The target is an RNA polymerase alpha subunit C-terminal domain-containing protein from Bosea.

Target sequence: MPHRLPRVARNVLLHGRYAHVGGRSLKQRGQKLSEIAAAYSLGELLEEPGIGLTRAREIEAWLNLQGLGLRPAVPIAMTASAPANLGG

Starting nanobody, numbered sequentially along the chain: QVQLVESGGGLVQAGGSLRLSCAASGSISGVEFMGWYRQAPGKQRELVAAIVRSGRTNYADSVKGRFTISRDNAKNTVYLQMNSLKPGDTAVYYCNLDLVRRGQDLEYWGQGTQVTVSS

This is the structural model for those sequences.
Amino acid sequence: MPHRLPRVARNVLLHGRYAHVGGRSLKQRGQKLSEIAAAYSLGELLEEPGIGLTRAREIEAWLNLQGLGLRPAVPIAMTASAPANLGG
Amino acid sequence: QVQLVESGGGLVQAGGSLRLSCAASGSISGVEFMGWYRQAPGKQRELVAAIVRSGRTNYADSVKGRFTISRDNAKNTVYLQMNSLKPGDTAVYYCNLDLVRRGQDLEYWGQGTQVTVSS
Repeated sequence: MPHRLPRVARNVLLHGRYAHVGGRSLKQRGQKLSEIAAAYSLGELLEEPGIGLTRAREIEAWLNLQGLGLRPAVPIAMTASAPANLGG
Repeated sequence: QVQLVESGGGLVQAGGSLRLSCAASGSISGVEFMGWYRQAPGKQRELVAAIVRSGRTNYADSVKGRFTISRDNAKNTVYLQMNSLKPGDTAVYYCNLDLVRRGQDLEYWGQGTQVTVSS
């Protein structure tokens, strides 16, 4: 039940790529951890040191409990087979 | 627009190996995320292996040490080497990639390839 973030995940959010979304101070960032986390795509989270699939899922689950999610992606039509070369 | 084609699935006995391929219709060198997901009947789809732009790889605990994701940018192809297969690995496996264009994340999926592991 991920109602609290583990220390590693919290430290990544406070100091990582989107930490500035929470403000300039660690206190401000600590009050906006969900906004910081929601700025990430899954791929960006996995680029952060110490964040593997387990921790990324924990962060996403924690956001989902708050009615939030990672930065959304627009689905492009799924494809069934390789097309001809798209260069044209 | 990128299209993804998976191949390499099939029926295999427990302990066997399979290599899945995901061929992309365009360059994957700038792609932010490429992953293999699987979905067994009645279960939620789960991410089992990922490779990110930097080349870092990540695996679900259930497959770590048995599965290896890799990419070949010259062939625009992502691979999943699956060793020591277990009946619990039975699922449809989907290739997925994300690319960022003009500040927007675009998500592409293949149609899936069935992997069946018999006991």

Every structure and change in binding described here comes from a computational model of the interface, and none has been measured.

## Variant 1: L106A

Leu106, in the binder's CDR3, packs against target Ile76. Cutting it back to alanine is computed to be unfavorable relative to the starting design, which remains the baseline. The variant has no reliable docked position. A methyl group probably covers too little of Ile76 to hold this part of the loop down.

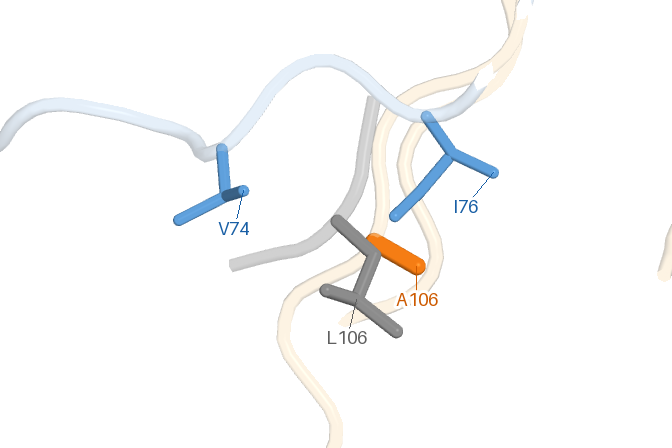
L106A near target Val74 and Ile76, with the old side chain gray, the new one orange and target residues blue. Here and below, any dashes link polar atoms that lie close in one sampled model; the text counts only contacts that most of the models share.

## Variant 2: Y108F

Binder Tyr108, also in CDR3, rests on the same target Ile76. Removing its hydroxyl is computed to be neutral, and tyrosine stays. Phenylalanine keeps the contact, while binder Glu107 picks up target Ala73. The ring seems to be the useful part.

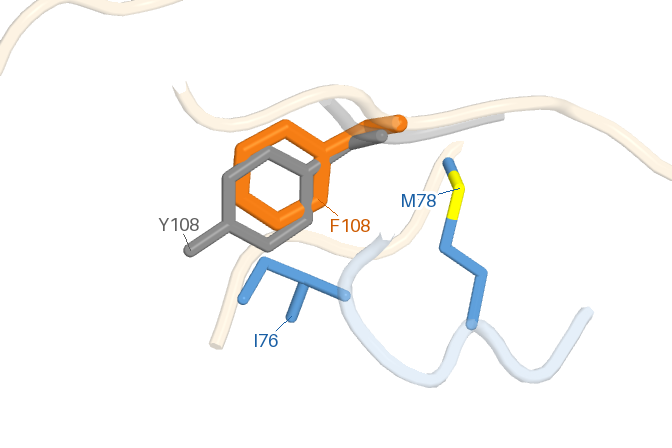
Y108F with target Ile76 and Met78.

## Variant 3: R53K/N58M

In the binder's CDR2, Arg53 hydrogen-bonds through its backbone to target Glu47, and Asn58 lies against target Leu46 and Leu53. The pair of edits is computed to be unfavorable and is dropped. The model cannot place this binder with confidence, and this variant alone cannot say which edit is responsible.

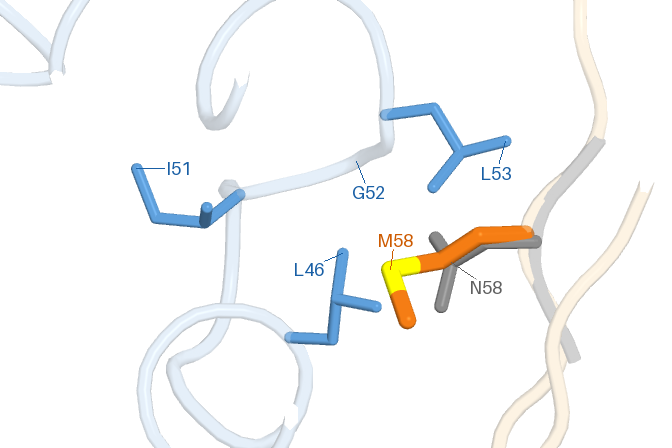
N58M with target Leu46, Ile51, Gly52 and Leu53.

## Variant 4: V100R

Val100 in the binder's CDR3 has no consistent contact with the target. Arginine here is computed to be strongly favorable and enters the baseline. The contacts do not explain the gain: Arg100 sits near target Arg71, a like charge, and binder Asn58 loses its packing on target Leu46.

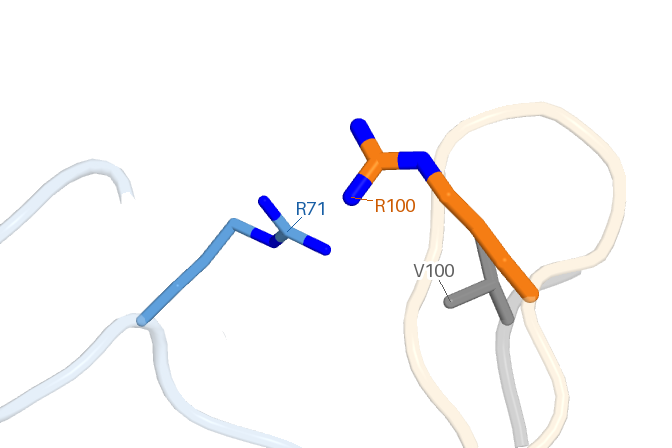
V100R beside target Arg71.

## Variant 5: F33Y

Phe33 of the binder's CDR1 covers target Leu42, Gly43 and Leu46 on a helix. Adding a hydroxyl is computed to be unfavorable, so phenylalanine stays. Tyrosine touches the same residues, and elsewhere binder Asn58 regains target Leu46 and binder Tyr108 reaches target Met78. The cost may come from pressing a polar group against a nonpolar patch.

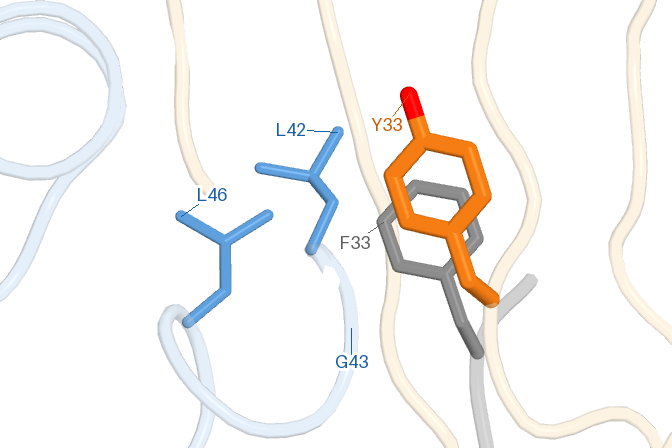
F33Y over target Leu42, Gly43 and Leu46.

## Variant 6: S54E/Y59F/E107T

In CDR2, binder Ser54 hydrogen-bonds to target Glu47 with both side chain and backbone, while Tyr59 only grazes target Leu53. In CDR3, Glu107 pairs its backbone with those of target Val74 and Ile76. Together the edits are computed to be strongly unfavorable, and none is kept. No dependable pose emerges. Repulsion between the new Glu54 and target Glu47 is a plausible cause, though the edits are not separated.

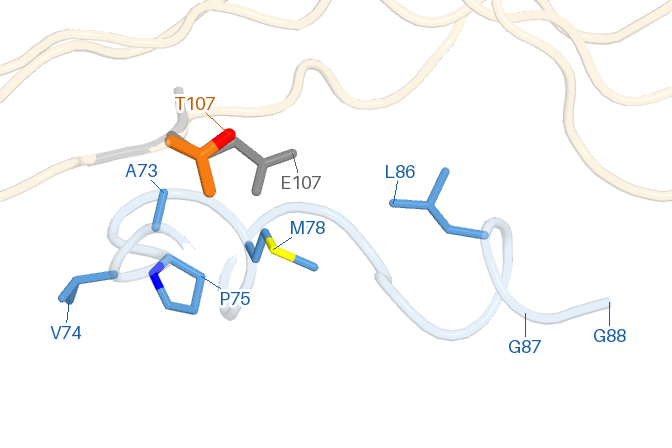
E107T near target Ala73, Val74, Pro75 and Met78.

## Variant 7: R53K

This edit now comes alone, at the binder arginine whose backbone bonds to target Glu47. It is computed to make no real difference, and the baseline keeps arginine. Lysine preserves the bond, as one would expect of a main-chain contact, and binder Glu107 gains target Ala73. That makes N58M the likelier culprit in variant 3, although the baseline has since changed.

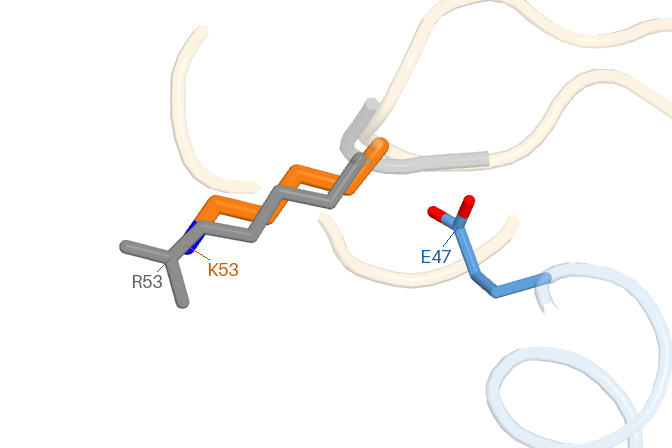
R53K beside target Glu47.

## Variant 8: E107S

Binder Glu107 holds target Val74 and Ile76 through backbone hydrogen bonds. The change to serine is computed to be favorable and is carried forward. Those bonds persist; binder Arg56 adds one to the backbone of target Glu47, and binder Gln104 leaves target Val74. Main-chain pairing has no need of a long acidic side chain, and a small neutral one may be easier to accommodate.

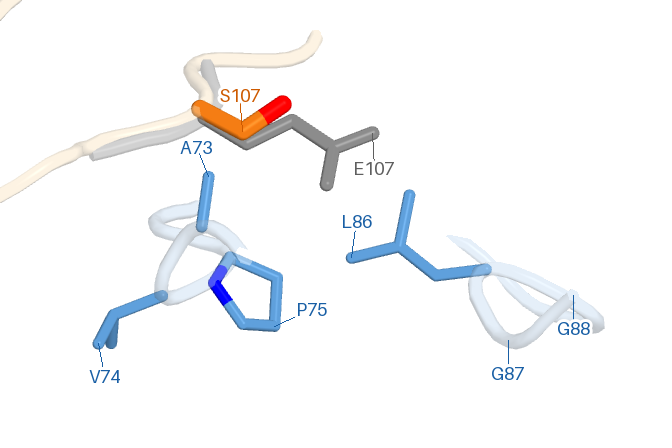
E107S near target Ala73, Val74 and Pro75.

## Variant 9: S54T/N58G/Y59F

All these edits fall in the binder's CDR2, where Ser54 bonds to target Glu47, Asn58 packs on target Leu53 and Tyr59 brushes that same leucine. The combination is computed to be highly unfavorable and is discarded.

Thr54 keeps the hydrogen bonds and adds packing on Glu47, but Gly58 and Phe59 scarcely reach Leu53. Binder Arg56 gives up its bonds to the backbone of target Glu47 and Glu48, instead lying against Glu47 and bonding to the backbone of target Ile51. Glycine may loosen the strand, but Y59F was also in variant 6 and cannot be cleared.

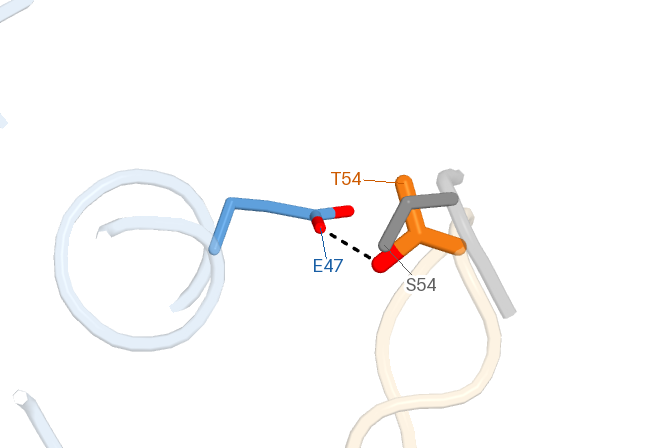
S54T beside target Glu47.

## Variant 10: V52R

Val52 in the binder's CDR2 nestles against target Gly43, Leu46 and Glu47. Arginine is computed to be strongly unfavorable, and valine stays. The model finds no convincing way to dock the variant. Even with an acidic residue nearby, this close-packed site probably cannot take a long, charged side chain.

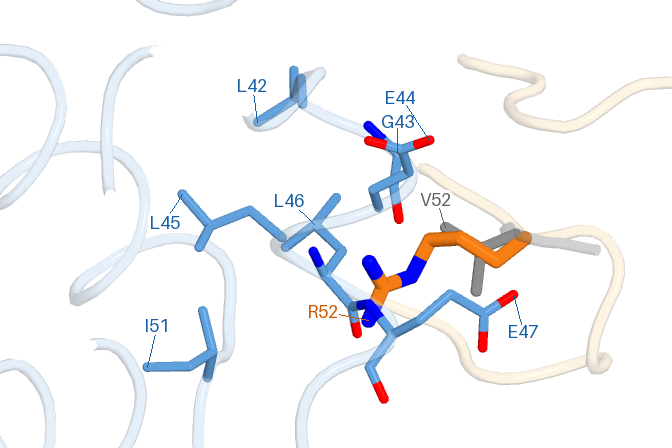
V52R against the target helix bearing Gly43, Leu46 and Glu47.

## Variant 11: F33M/R56K

Binder Phe33 lies on target Leu42, Gly43 and Leu46, and binder Arg56 bonds to the backbone of target Leu46, Glu47 and Glu48. Changing both is computed to be favorable, giving a new baseline.

Met33 keeps Leu42 and Gly43 but releases Leu46, which binder Asn58 now touches. Lys56 bonds to the backbone of target Leu46, Glu48 and Ile51, and its amine may suit the carbonyls where the helix turns into a loop. Binder Glu32 also gains a salt bridge to target Arg71, and framework Trp109 a backbone bond to target Met78. The credit cannot be divided between the edits.

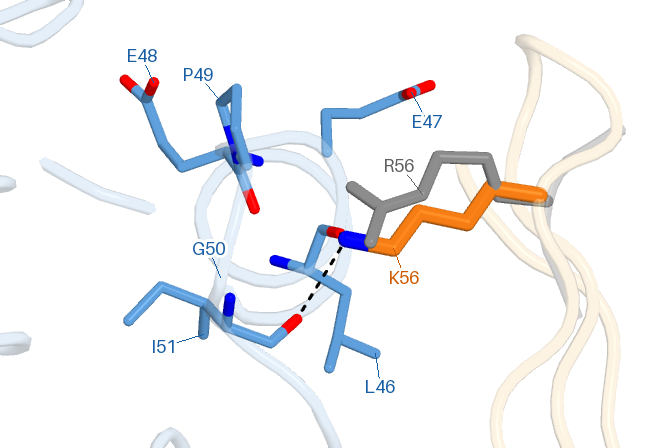
R56K with the target stretch from Leu46 to Ile51.

## Variant 12: N58Y

Binder Asn58 now packs on target Leu46. Tyrosine in its place is computed to be unfavorable and is not adopted. It does make more contacts, bonding to the Leu46 backbone and packing on both Leu46 and target Gly52. However, binder Lys56 loses its bonds to target Leu46 and Glu48, and binder Val52 loses target Gly43. The ring seems to gain its contacts at its neighbors' expense.

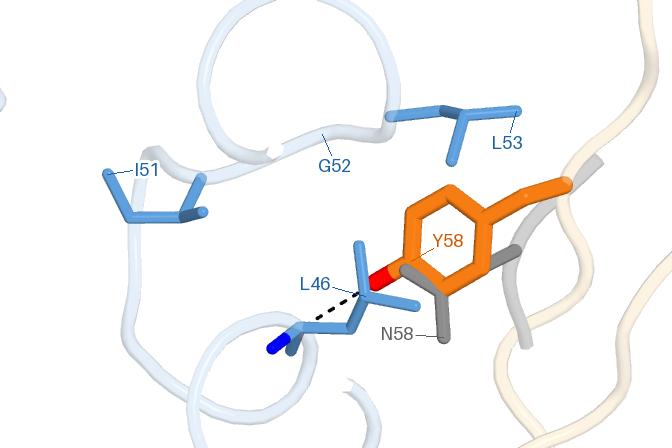
N58Y with target Leu46, Ile51, Gly52 and Leu53.

## Variant 13: V52D

Binder Val52 still sits against target Gly43, Leu46 and Glu47. Aspartate, much closer to it in size than arginine, is computed to be very unfavorable, and the baseline is unchanged. Again no trustworthy pose results. A carboxylate would be partly buried beside Glu47, and with both charges faring badly, the site appears to need a nonpolar residue.

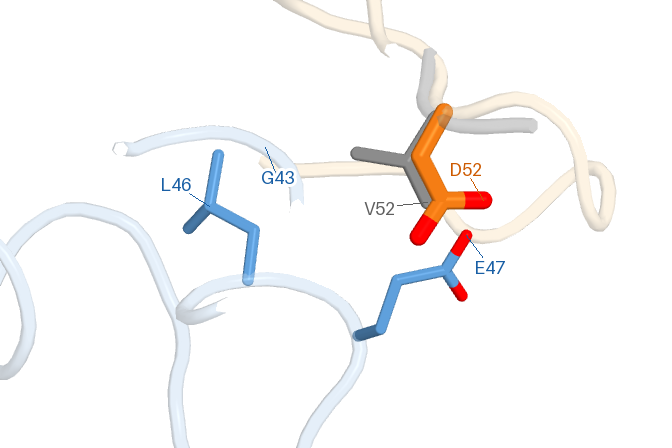
V52D with target Gly43, Leu46 and Glu47.

## Variant 14: Y59W/Y108E

Binder Tyr59 is in marginal contact with target Leu53, and binder Tyr108 packs on target Ile76. This pair is computed to be strongly unfavorable, and both tyrosines stay.

Trp59 remains peripheral, Glu108 makes no lasting contact, and the binder shifts. Its Glu32 and Asp105 lose their salt bridges to target Arg71, while its Arg100 moves from Arg71 to pair with target Glu60 and its Arg101 meets target Pro72. Losing the ring on Ile76 is a likely cause, though Y59W may contribute.

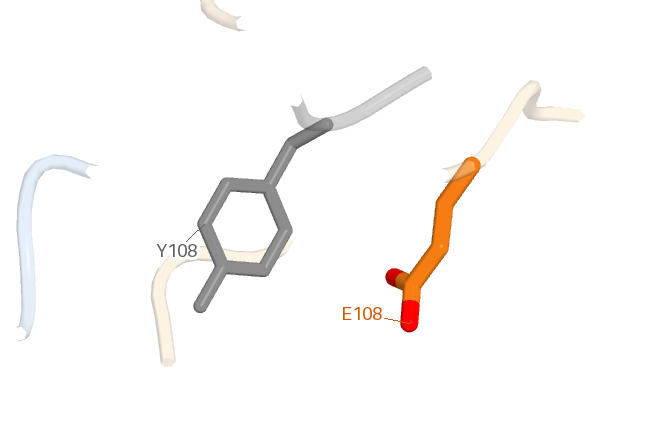
Y108E with the old binder laid onto the new pose and no target residue near enough to draw.

## Variant 15: E32L/D98L/L106Y

Glu32 in the binder's CDR1 hydrogen-bonds to target Ser41 and forms a salt bridge with target Arg71, but also presses against the like-charged target Glu44. In CDR3, Asp98 has no steady contact and Leu106 packs on target Ile76. The set is computed to be favorable and becomes the baseline.

Leu32 and Leu98 only skim the target around Ser41 and Gly43, while Tyr106 spans target Val74 and Ile76. Binder Arg100 now forms a salt bridge with Glu44, binder Gly103 bonds through its backbone to Arg71, and binder Gln104 returns to Val74. Removing two acids may relieve repulsion with Glu44 and free Arg100 to pair with it, though no edit is isolated here.

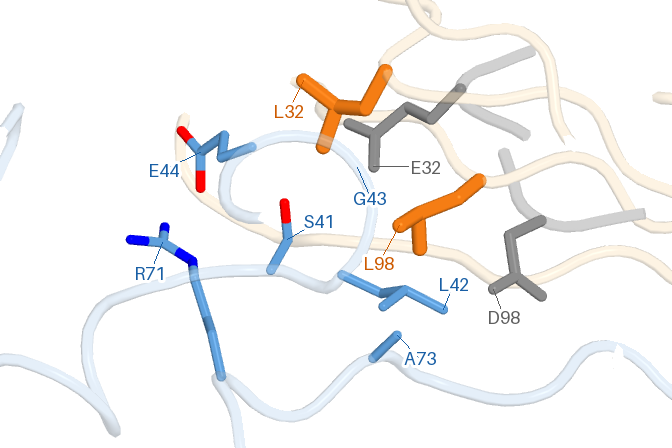
E32L and D98L near target Ser41, Gly43, Glu44 and Arg71.

## Variant 16: Y106I

Binder Tyr106 covers target Val74 and Ile76. Isoleucine is computed to be about neutral, so tyrosine is retained. Ile106 touches only Ile76, suggesting that enough hydrophobic bulk on that residue is what counts, which also fits the result with alanine. It hints, too, that the previous gain owed more to the edits at 32 and 98.

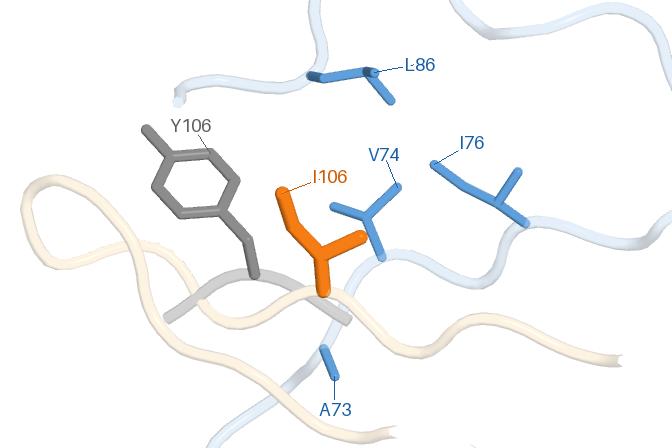
Y106I with target Ala73, Val74 and Ile76.

## Variant 17: M33L

Binder Met33 packs on target Leu42 and Gly43. With leucine, computed binding is essentially unchanged, and methionine stays. The contacts are the same, so either nonpolar side chain appears adequate.

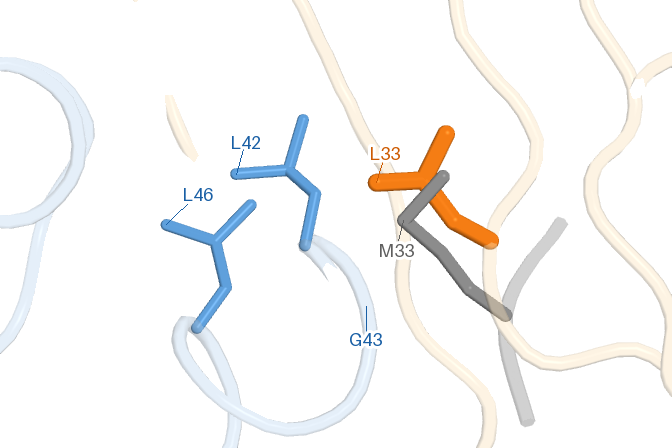
M33L with target Leu42, Gly43 and Leu46.

## What the target wants

The best design is variant 15, which carries E32L/F33M/R56K/D98L/V100R/L106Y/E107S. It has a confidently modelled interface and is predicted to bind far better than the starting nanobody.

Final sequence: QVQLVESGGGLVQAGGSLRLSCAASGSISGVLMMGWYRQAPGKQRELVAAIVRSGKTNYADSVKGRFTISRDNAKNTVYLQMNSLKPGDTAVYYCNLLLRRRGQDYSYWGQGTQVTVSS

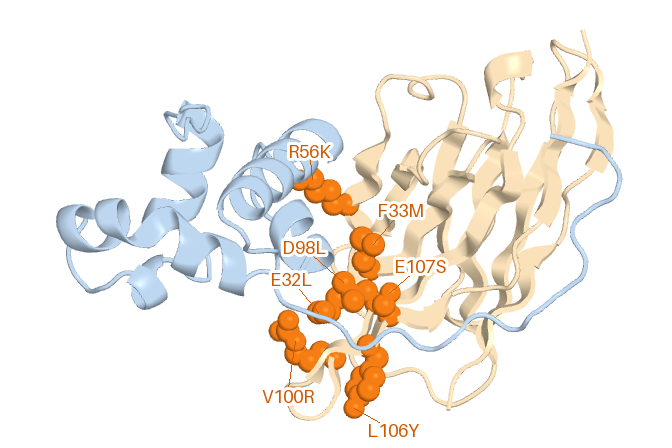
The final complex, with the target pale blue, the binder pale orange and side chains that differ from the start as orange spheres.

On the target's helical patch around Leu42, Gly43, Leu46 and Glu47, the predictions favor methionine or leucine at binder position 33 and valine at 52. They favor keeping Ser54 as a hydrogen-bond partner for target Glu47, Lys56 for the target backbone just beyond the helix, and Asn58 against target Leu46 and Leu53. Binder position 53 works through its backbone and accepts arginine or lysine.

Along the target loop from Arg71 to Met78, they favor a CDR3 that pairs backbone to backbone, with a small serine at 107, a sizeable hydrophobic residue at 106 and an aromatic ring at 108, the last two covering target Ile76. Binder Asp105 pairs with target Arg71, and framework Trp109 packs on target Met78. Between the two patches, the predictions favor binder Arg100, which ends up paired with target Glu44, and leucines in place of the acids at 32 and 98.

They argue against either charge at binder position 52, tyrosine at 33 or 58, and alanine at 106. Acids at 54 or 108, methionine or glycine at 58, and replacements for Tyr59 also look risky, though these appear only in combinations. Extra contacts do not ensure better predicted binding, especially when they displace those of neighboring residues.